Designing a minibinder against a Rhodovibrio FabA-like protein

The target is a FabA-like domain-containing protein from Rhodovibrio.

Target sequence: MSEPALTTQLRVDPDDPCLTGHFPDRPVVPAAAILDRLAAWLETATAVEVTGVDRARIKLALLPQVTWQVHAGPHDQGRIKVTCTQDDRTALNATFTVAARDQR

Starting binder: SEREARREELFQLFLEAFNRERPYFAARGVNASEEELREAFNRSRDIAEGRASISLEELREIARGLGPAAQILSRAMYSDEVLEELFQ

Every structure and every effect on binding described here comes from computation rather than experiment.

1. Changing binder Glu21 to Arg and Leu59 to Met seems to hurt predicted binding. In helix 1, Glu21 rests against target Pro24, whereas Arg forms a salt bridge with target Asp25. In helix 3, Met59 keeps leucine's contacts with target Leu35 and Asp36 but trades Ala32 for Valc-rich strand contact at Val53. Either substitution could be responsible, and the starting design remains the current lead.

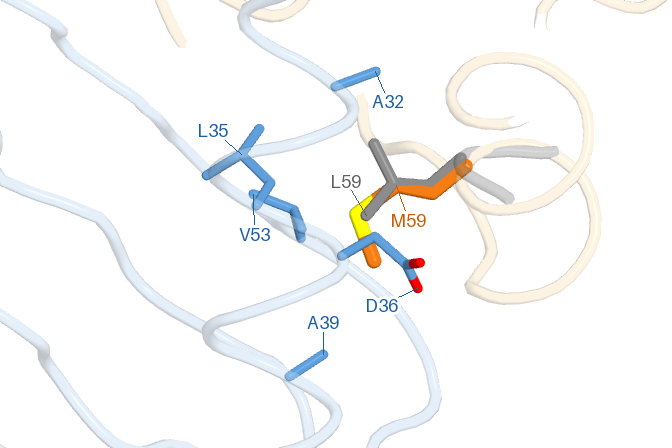
Leu59 to Met, with the old side chain in gray, the new one in orange, and target Ala32, Leu35, Asp36 and Val53 in blue. Dashes in these pictures mark polar contacts in a single prediction; the text follows the consensus of the predictions, so the two can differ.

2. In this model, Glu21 to Asp with Arg60 to Met appears to leave the binder worse at binding. The shorter Asp21 hardly reaches target Pro24, and neutral Met60, in helix 3, gives up salt bridges to target Asp36 and Glu43. Their separate costs are unknown.

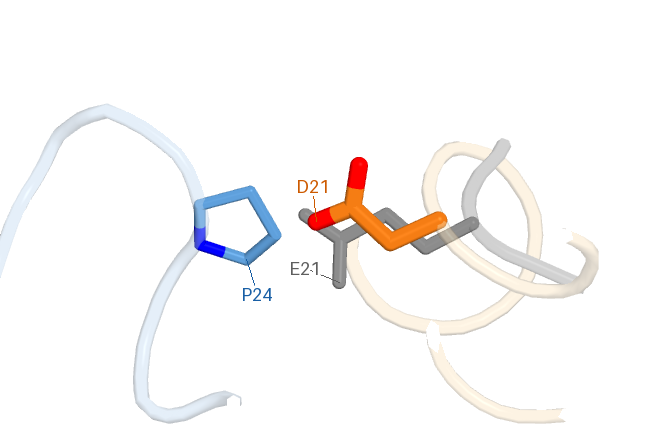
Glu21 to Asp beside target Pro24.

3. With Arg75 to Thr, Tyr78 to Phe and Ser79 to Phe, the mutant is predicted to perform like the current lead. Thr75, in helix 4, still lies against target His22 and Phe23, and Phe78, in the following loop, keeps most of tyrosine's packing. Phe79 finds no stable partner. Hydrogen bonds to the target backbone at Gly21, Val29 and Ile58 all disappear, which suggests that they are dispensable here. The substitutions are not kept.

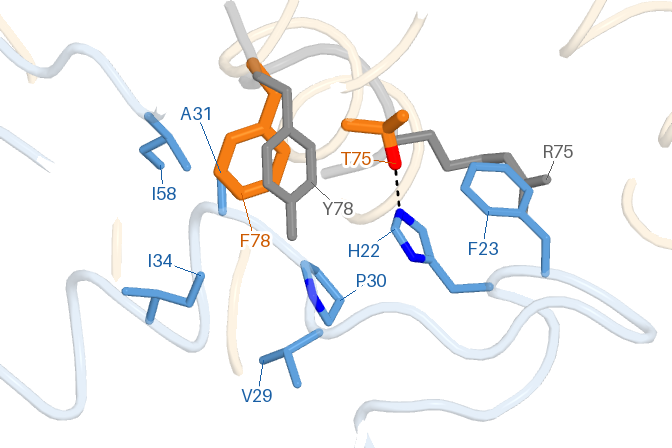
Tyr78 to Phe and Arg75 to Thr among target His22, Phe23, Pro30, Ala31 and Ile58.

4. Combining Glu49 to Gln, Gly50 to Asp and Ser53 to Ile seems to weaken modelled binding. At the end of helix 2, position 49 loses its backbone hydrogen bond to target Arg55. In the adjoining loop, Asp50 gains a salt bridge with target Arg57, and Ile53 settles against target Asp54. Replacing a flexible glycine may strain this loop, though the contacts do not establish that.

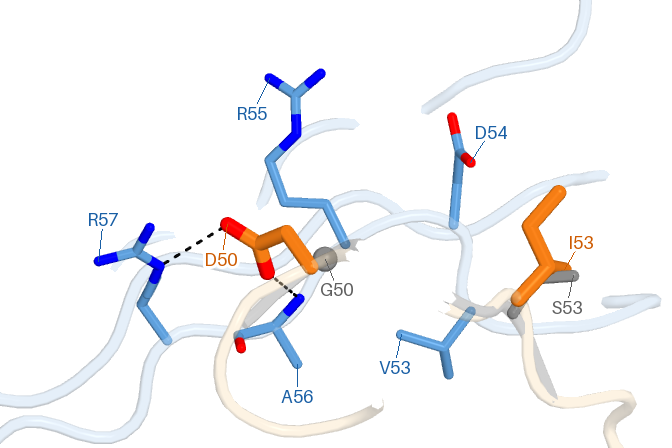
Gly50 to Asp and Ser53 to Ile along the target strand from Val53 to Arg57.

5. In this model, Arg60 to Asp, Tyr78 to Val and Phe87 to Val together appear to make the binder better at binding. Val78 touches target Phe23 in place of tyrosine's broad footprint, Val87 lets go of that same residue, and Asp60 puts a negative charge near target Asp36. These look like losses, but elsewhere binder Ile47 gains a backbone hydrogen bond with target Ala56, binder Met77 meets target Ala31, and binder Glu85 forms a salt bridge with target Arg26. Smaller side chains may let the binder settle differently. This mutant becomes the current lead, carrying all three substitutions forward.

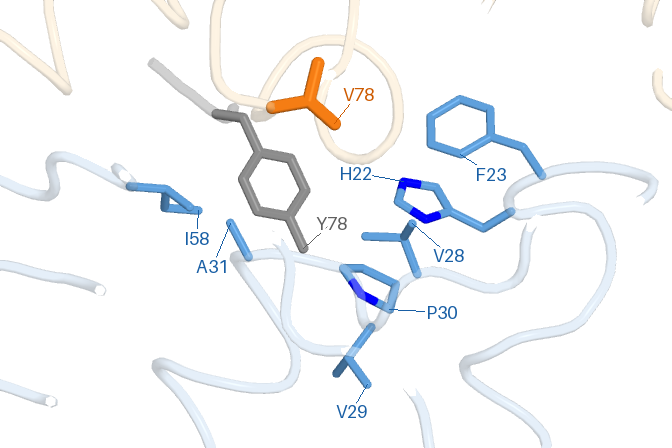
Tyr78 to Val with target Phe23, Val28, Pro30, Ala31 and Ile58.

6. Given Ala48 to Pro and Arg75 to Leu, the binder is predicted to fall far below the current lead. Ala48, in helix 2, normally makes a backbone hydrogen bond to target Arg55, while Arg75 engages target Gly21, His22 and Phe23. The mutant cannot be placed reliably on the target, so its contacts are unknown. Proline is a plausible culprit because it lacks a backbone NH and disrupts helices.

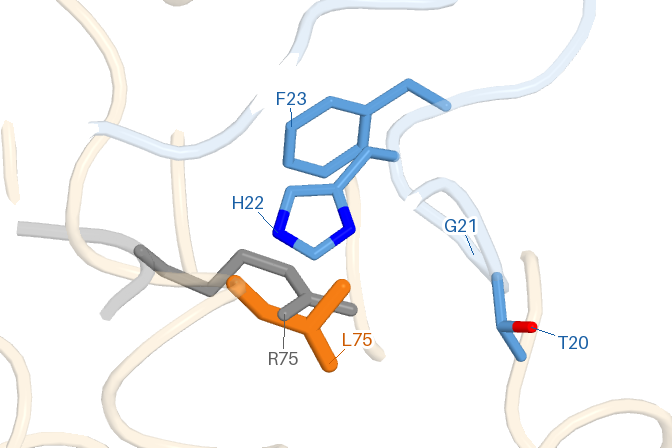
Arg75 to Leu beside the target loop from Thr20 to Phe23.

7. Arg28 to Thr with Ser79 to Val seems not to matter for predicted binding. Position 28, in helix 1, loses only a glancing contact with target Thr20, while Val79 nestles against the target from Ile58 to Ala61. The backbone bond to target Ala56 shifts from binder Ile47 to Gly50. The added packing brings no net gain, and the current lead stays.

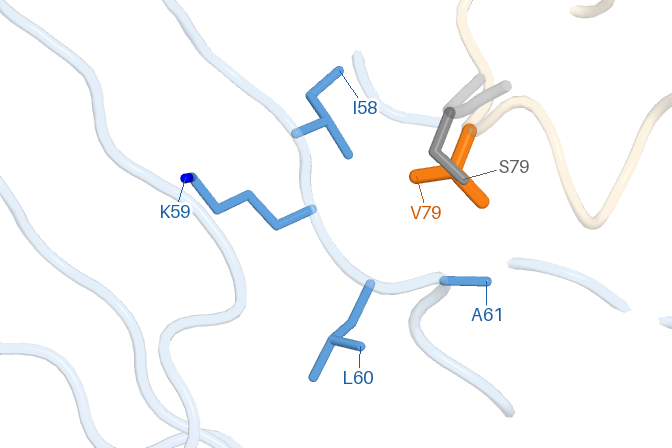
Ser79 to Val with target Ile58, Lys59, Leu60 and Ala61.

8. As modelled, Glu21 to Ala, Tyr24 to Phe and Leu86 to Tyr leave the binder far worse at binding. Ala21 releases target Pro24, and Phe24, lacking a hydroxyl, loses the hydrogen bond to the backbone of target Thr20. In helix 5, Tyr86 keeps leucine's partners, target Phe23 and Arg26. The damage may come from loosening helix 1 and from losing the bond between binder Ile47 and target Ala56.

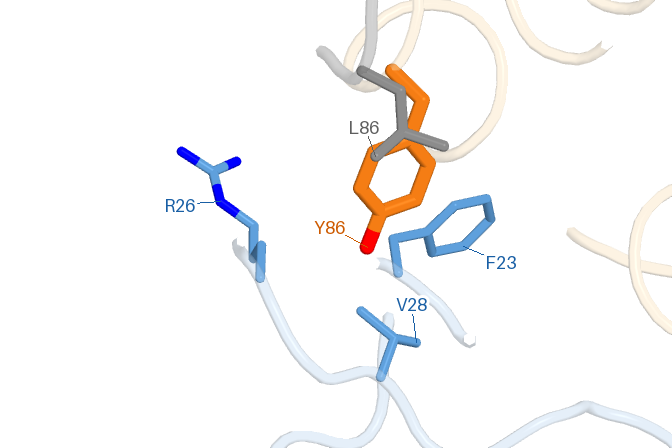
Leu86 to Tyr near target Phe23, Arg26 and Val28.

9. The mutant with Glu21 to Ala and Arg75 to Gln is expected to underperform the current lead. This time Ala21 stays against target Pro24. Gln75 keeps the hydrogen bond to target Gly21 and adds one to His22, but no longer covers Phe23. That lost packing may matter, as may binder Ile47 again losing its bond to target Ala56.

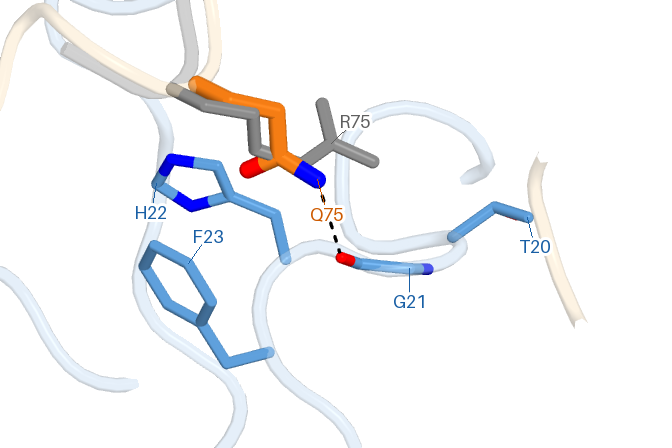
Arg75 to Gln with target Thr20, Gly21, His22 and Phe23.

10. Ser55 to Leu with Ser79 to Phe seems to hurt predicted binding severely. Loop position 55 only grazes target Thr51 and Gly52 either way, while Phe79 leans on target Ile58. The bond from binder Ile47 to target Ala56 is lost, hinting at a shifted fit, but the contacts hardly explain so large a drop.

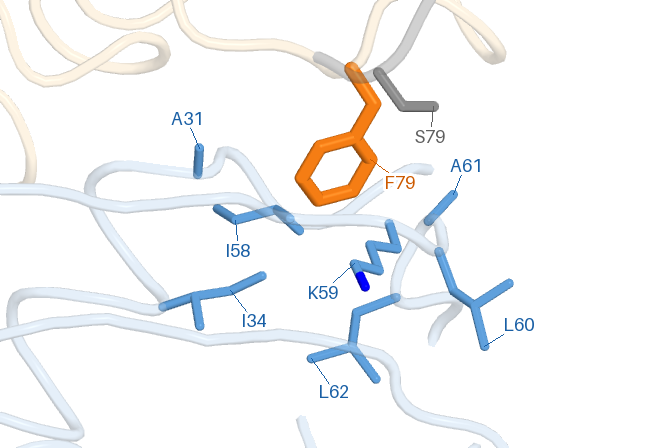
Ser79 to Phe near target Ala31, Ile34 and Ile58 through Leu62.

11. In this model, Ala48 to Ser, Glu49 to Gln and Ile54 to Leu appear to make a weaker binder. Ser48 loses alanine's backbone hydrogen bond to target Arg55. Gln49 remains peripheral, and loop residue Leu54 preserves the backbone pairing with target Val53. Position 48 shows the clearest change, perhaps because serine supports a helix less well than alanine.

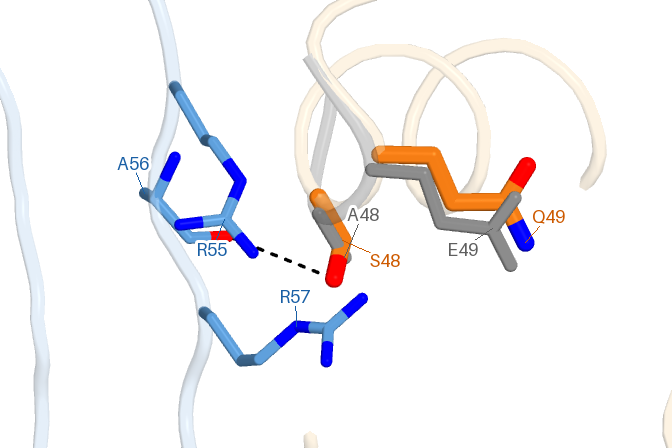
Ala48 to Ser and Glu49 to Gln beside target Arg55, Ala56 and Arg57.

12. With Ser74 to Lys and Leu86 to Tyr, the binder is predicted to outperform the current lead. In helix 4, serine scarcely reaches target His22 and Pro30, whereas lysine's long chain lies against both, a plausible source of the gain. Tyr86 draws back from target Phe23 and Arg26, while binder Val82 gains contact with that phenylalanine. Binder Arg75 loses its hold on target Gly21 and His22. Both substitutions join the current lead, although neither is tested alone.

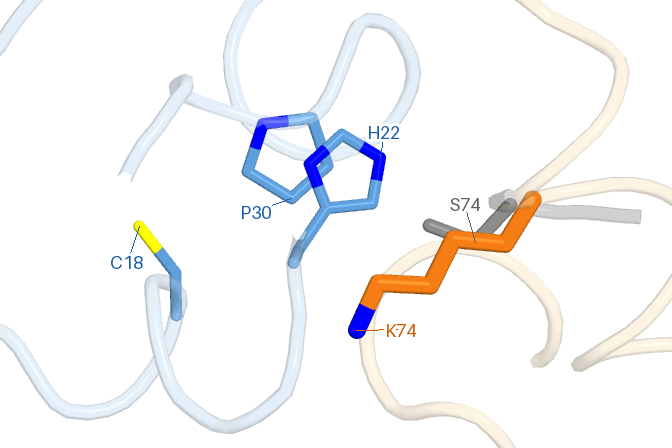
Ser74 to Lys with target Cys18, His22 and Pro30.

13. Phe18 to Tyr, Leu66 to Glu and Leu83 to Ile seem to do great harm to computed binding. These positions, in helix 1, a loop and helix 5, have no lasting target contact before or after. Yet the binder loses packing against target Ala56, Arg57 and Lys59. Adding polarity to hydrophobic positions may disturb the fold that supports the interface.

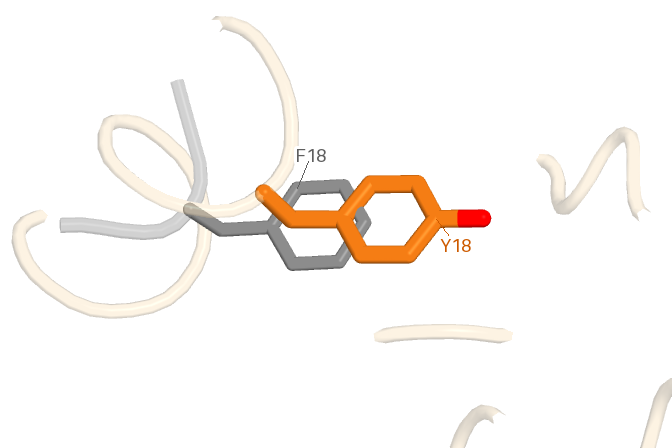
Phe18 to Tyr, with no target residue close enough to draw.

14. As modelled, Glu49 to Arg, Ala63 to Trp and Tyr86 to Trp leave the binder much worse at binding. Arg49 brings positive charge near target Arg57. Trp63, in helix 3, adds target Cys18 and Ala33 to alanine's partners, Ala32 and Asp36, and Trp86 rests on target Phe23 and Arg26. Packing against target Thr51, Ala56 and Arg57 is lost, so bulk or repulsion may push the binder off that strand.

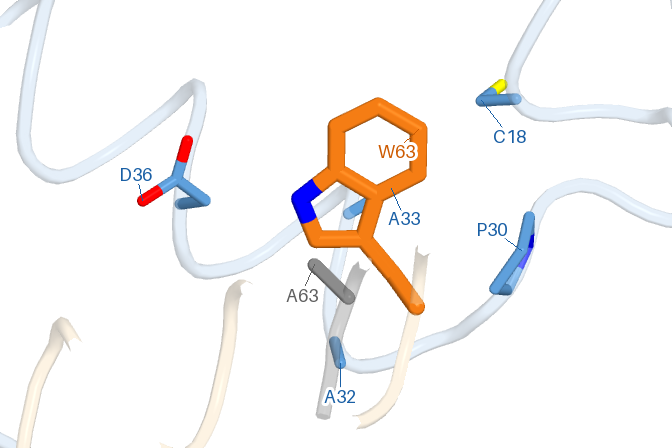
Ala63 to Trp among target Cys18, Pro30, Ala32, Ala33 and Asp36.

15. The mutant with Ile47 to Val, Ile62 to Phe and Glu81 to Ser is predicted to trail the current lead by a wide margin. Beforehand, Ile47 pairs with target Ala56, Ile62 in helix 3 touches target Ala32, and Glu81 in helix 5 skims target Lys59 and Leu60. No trustworthy bound structure emerges, so blaming the resized hydrophobic side chains is only a guess.

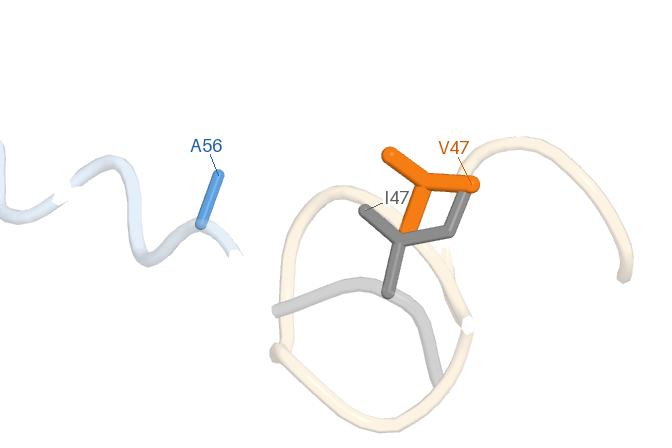
Ile47 to Val beside target Ala56.

16. Arg45 to Gln with Val87 to Phe seems to make little difference to predicted binding. Neither position, in helices 2 and 5, holds the target before or after. Binder Asp80 gains a salt bridge with target Arg57 and a backbone bond with target Ile58, while binder Ile47 loses packing against target Ala56. These shifts may cancel, and the current lead is retained.

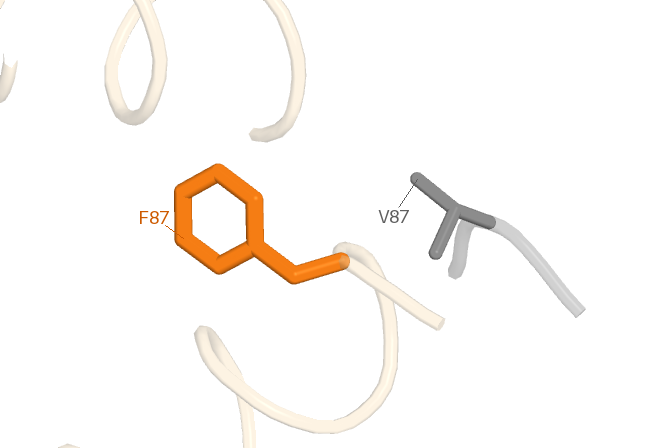
Val87 to Phe, with the old binder laid onto the new pose and no target residue close enough to draw.

17. In this model, Ile62 to Val with Val87 to Phe appears to leave the binder worse at binding. Val62 still touches target Ala32, and Phe87 now reaches target Phe23, but binder Ile47 and Ala48 lose contacts along target Arg55 to Arg57. Since Phe87 is tolerated in the previous mutant, suspicion falls on the shorter Val62.

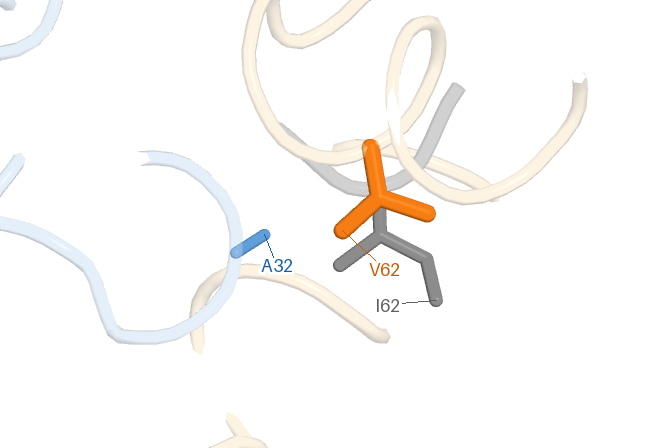
Ile62 to Val beside target Ala32.

The best design is mutant 12, which carries Arg60 to Asp, Ser74 to Lys, Tyr78 to Val, Leu86 to Tyr and Phe87 to Val. It is predicted to bind far better than the start, with a confidently modelled interface.

Final sequence: SEREARREELFQLFLEAFNRERPYFAARGVNASEEELREAFNRSRDIAEGRASISLEELDEIARGLGPAAQILKRAMVSDEVLEEYVQ

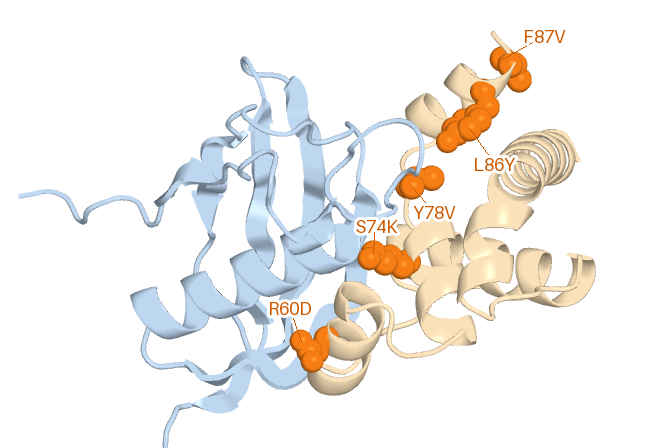
The final complex, with the target in pale blue, the binder in pale orange and the side chains that differ from the start as orange spheres.

The predictions favor a binder that grips the target strand from Val50 to Arg57 through backbone hydrogen bonds from its own Ile47, Ala48, Ile54 and Leu56. Many weaker mutants lose part of this grip, even through distant substitutions. Against the target helix around Ala32, they favor aliphatic side chains at binder positions 59 and 62 and a small one at 63.

Around target His22, Phe23 and Pro30, the favored binder combines a long Lys74 with Arg75 and compact Val78 and Val82, while its acidic Glu85 pairs with target Arg26. Binder Glu21 and Tyr24 also seem worth keeping, although neither is ever changed alone.

The predictions argue against proline or serine at binder position 48, positive charge at 49, resizing Ile62, bulk at 63 and added polarity at supporting hydrophobic positions. Each warning is an inference from combined substitutions. An extra salt bridge or a broader patch of contact does not reliably improve predicted binding, so judge each substitution by its effect on the whole interface.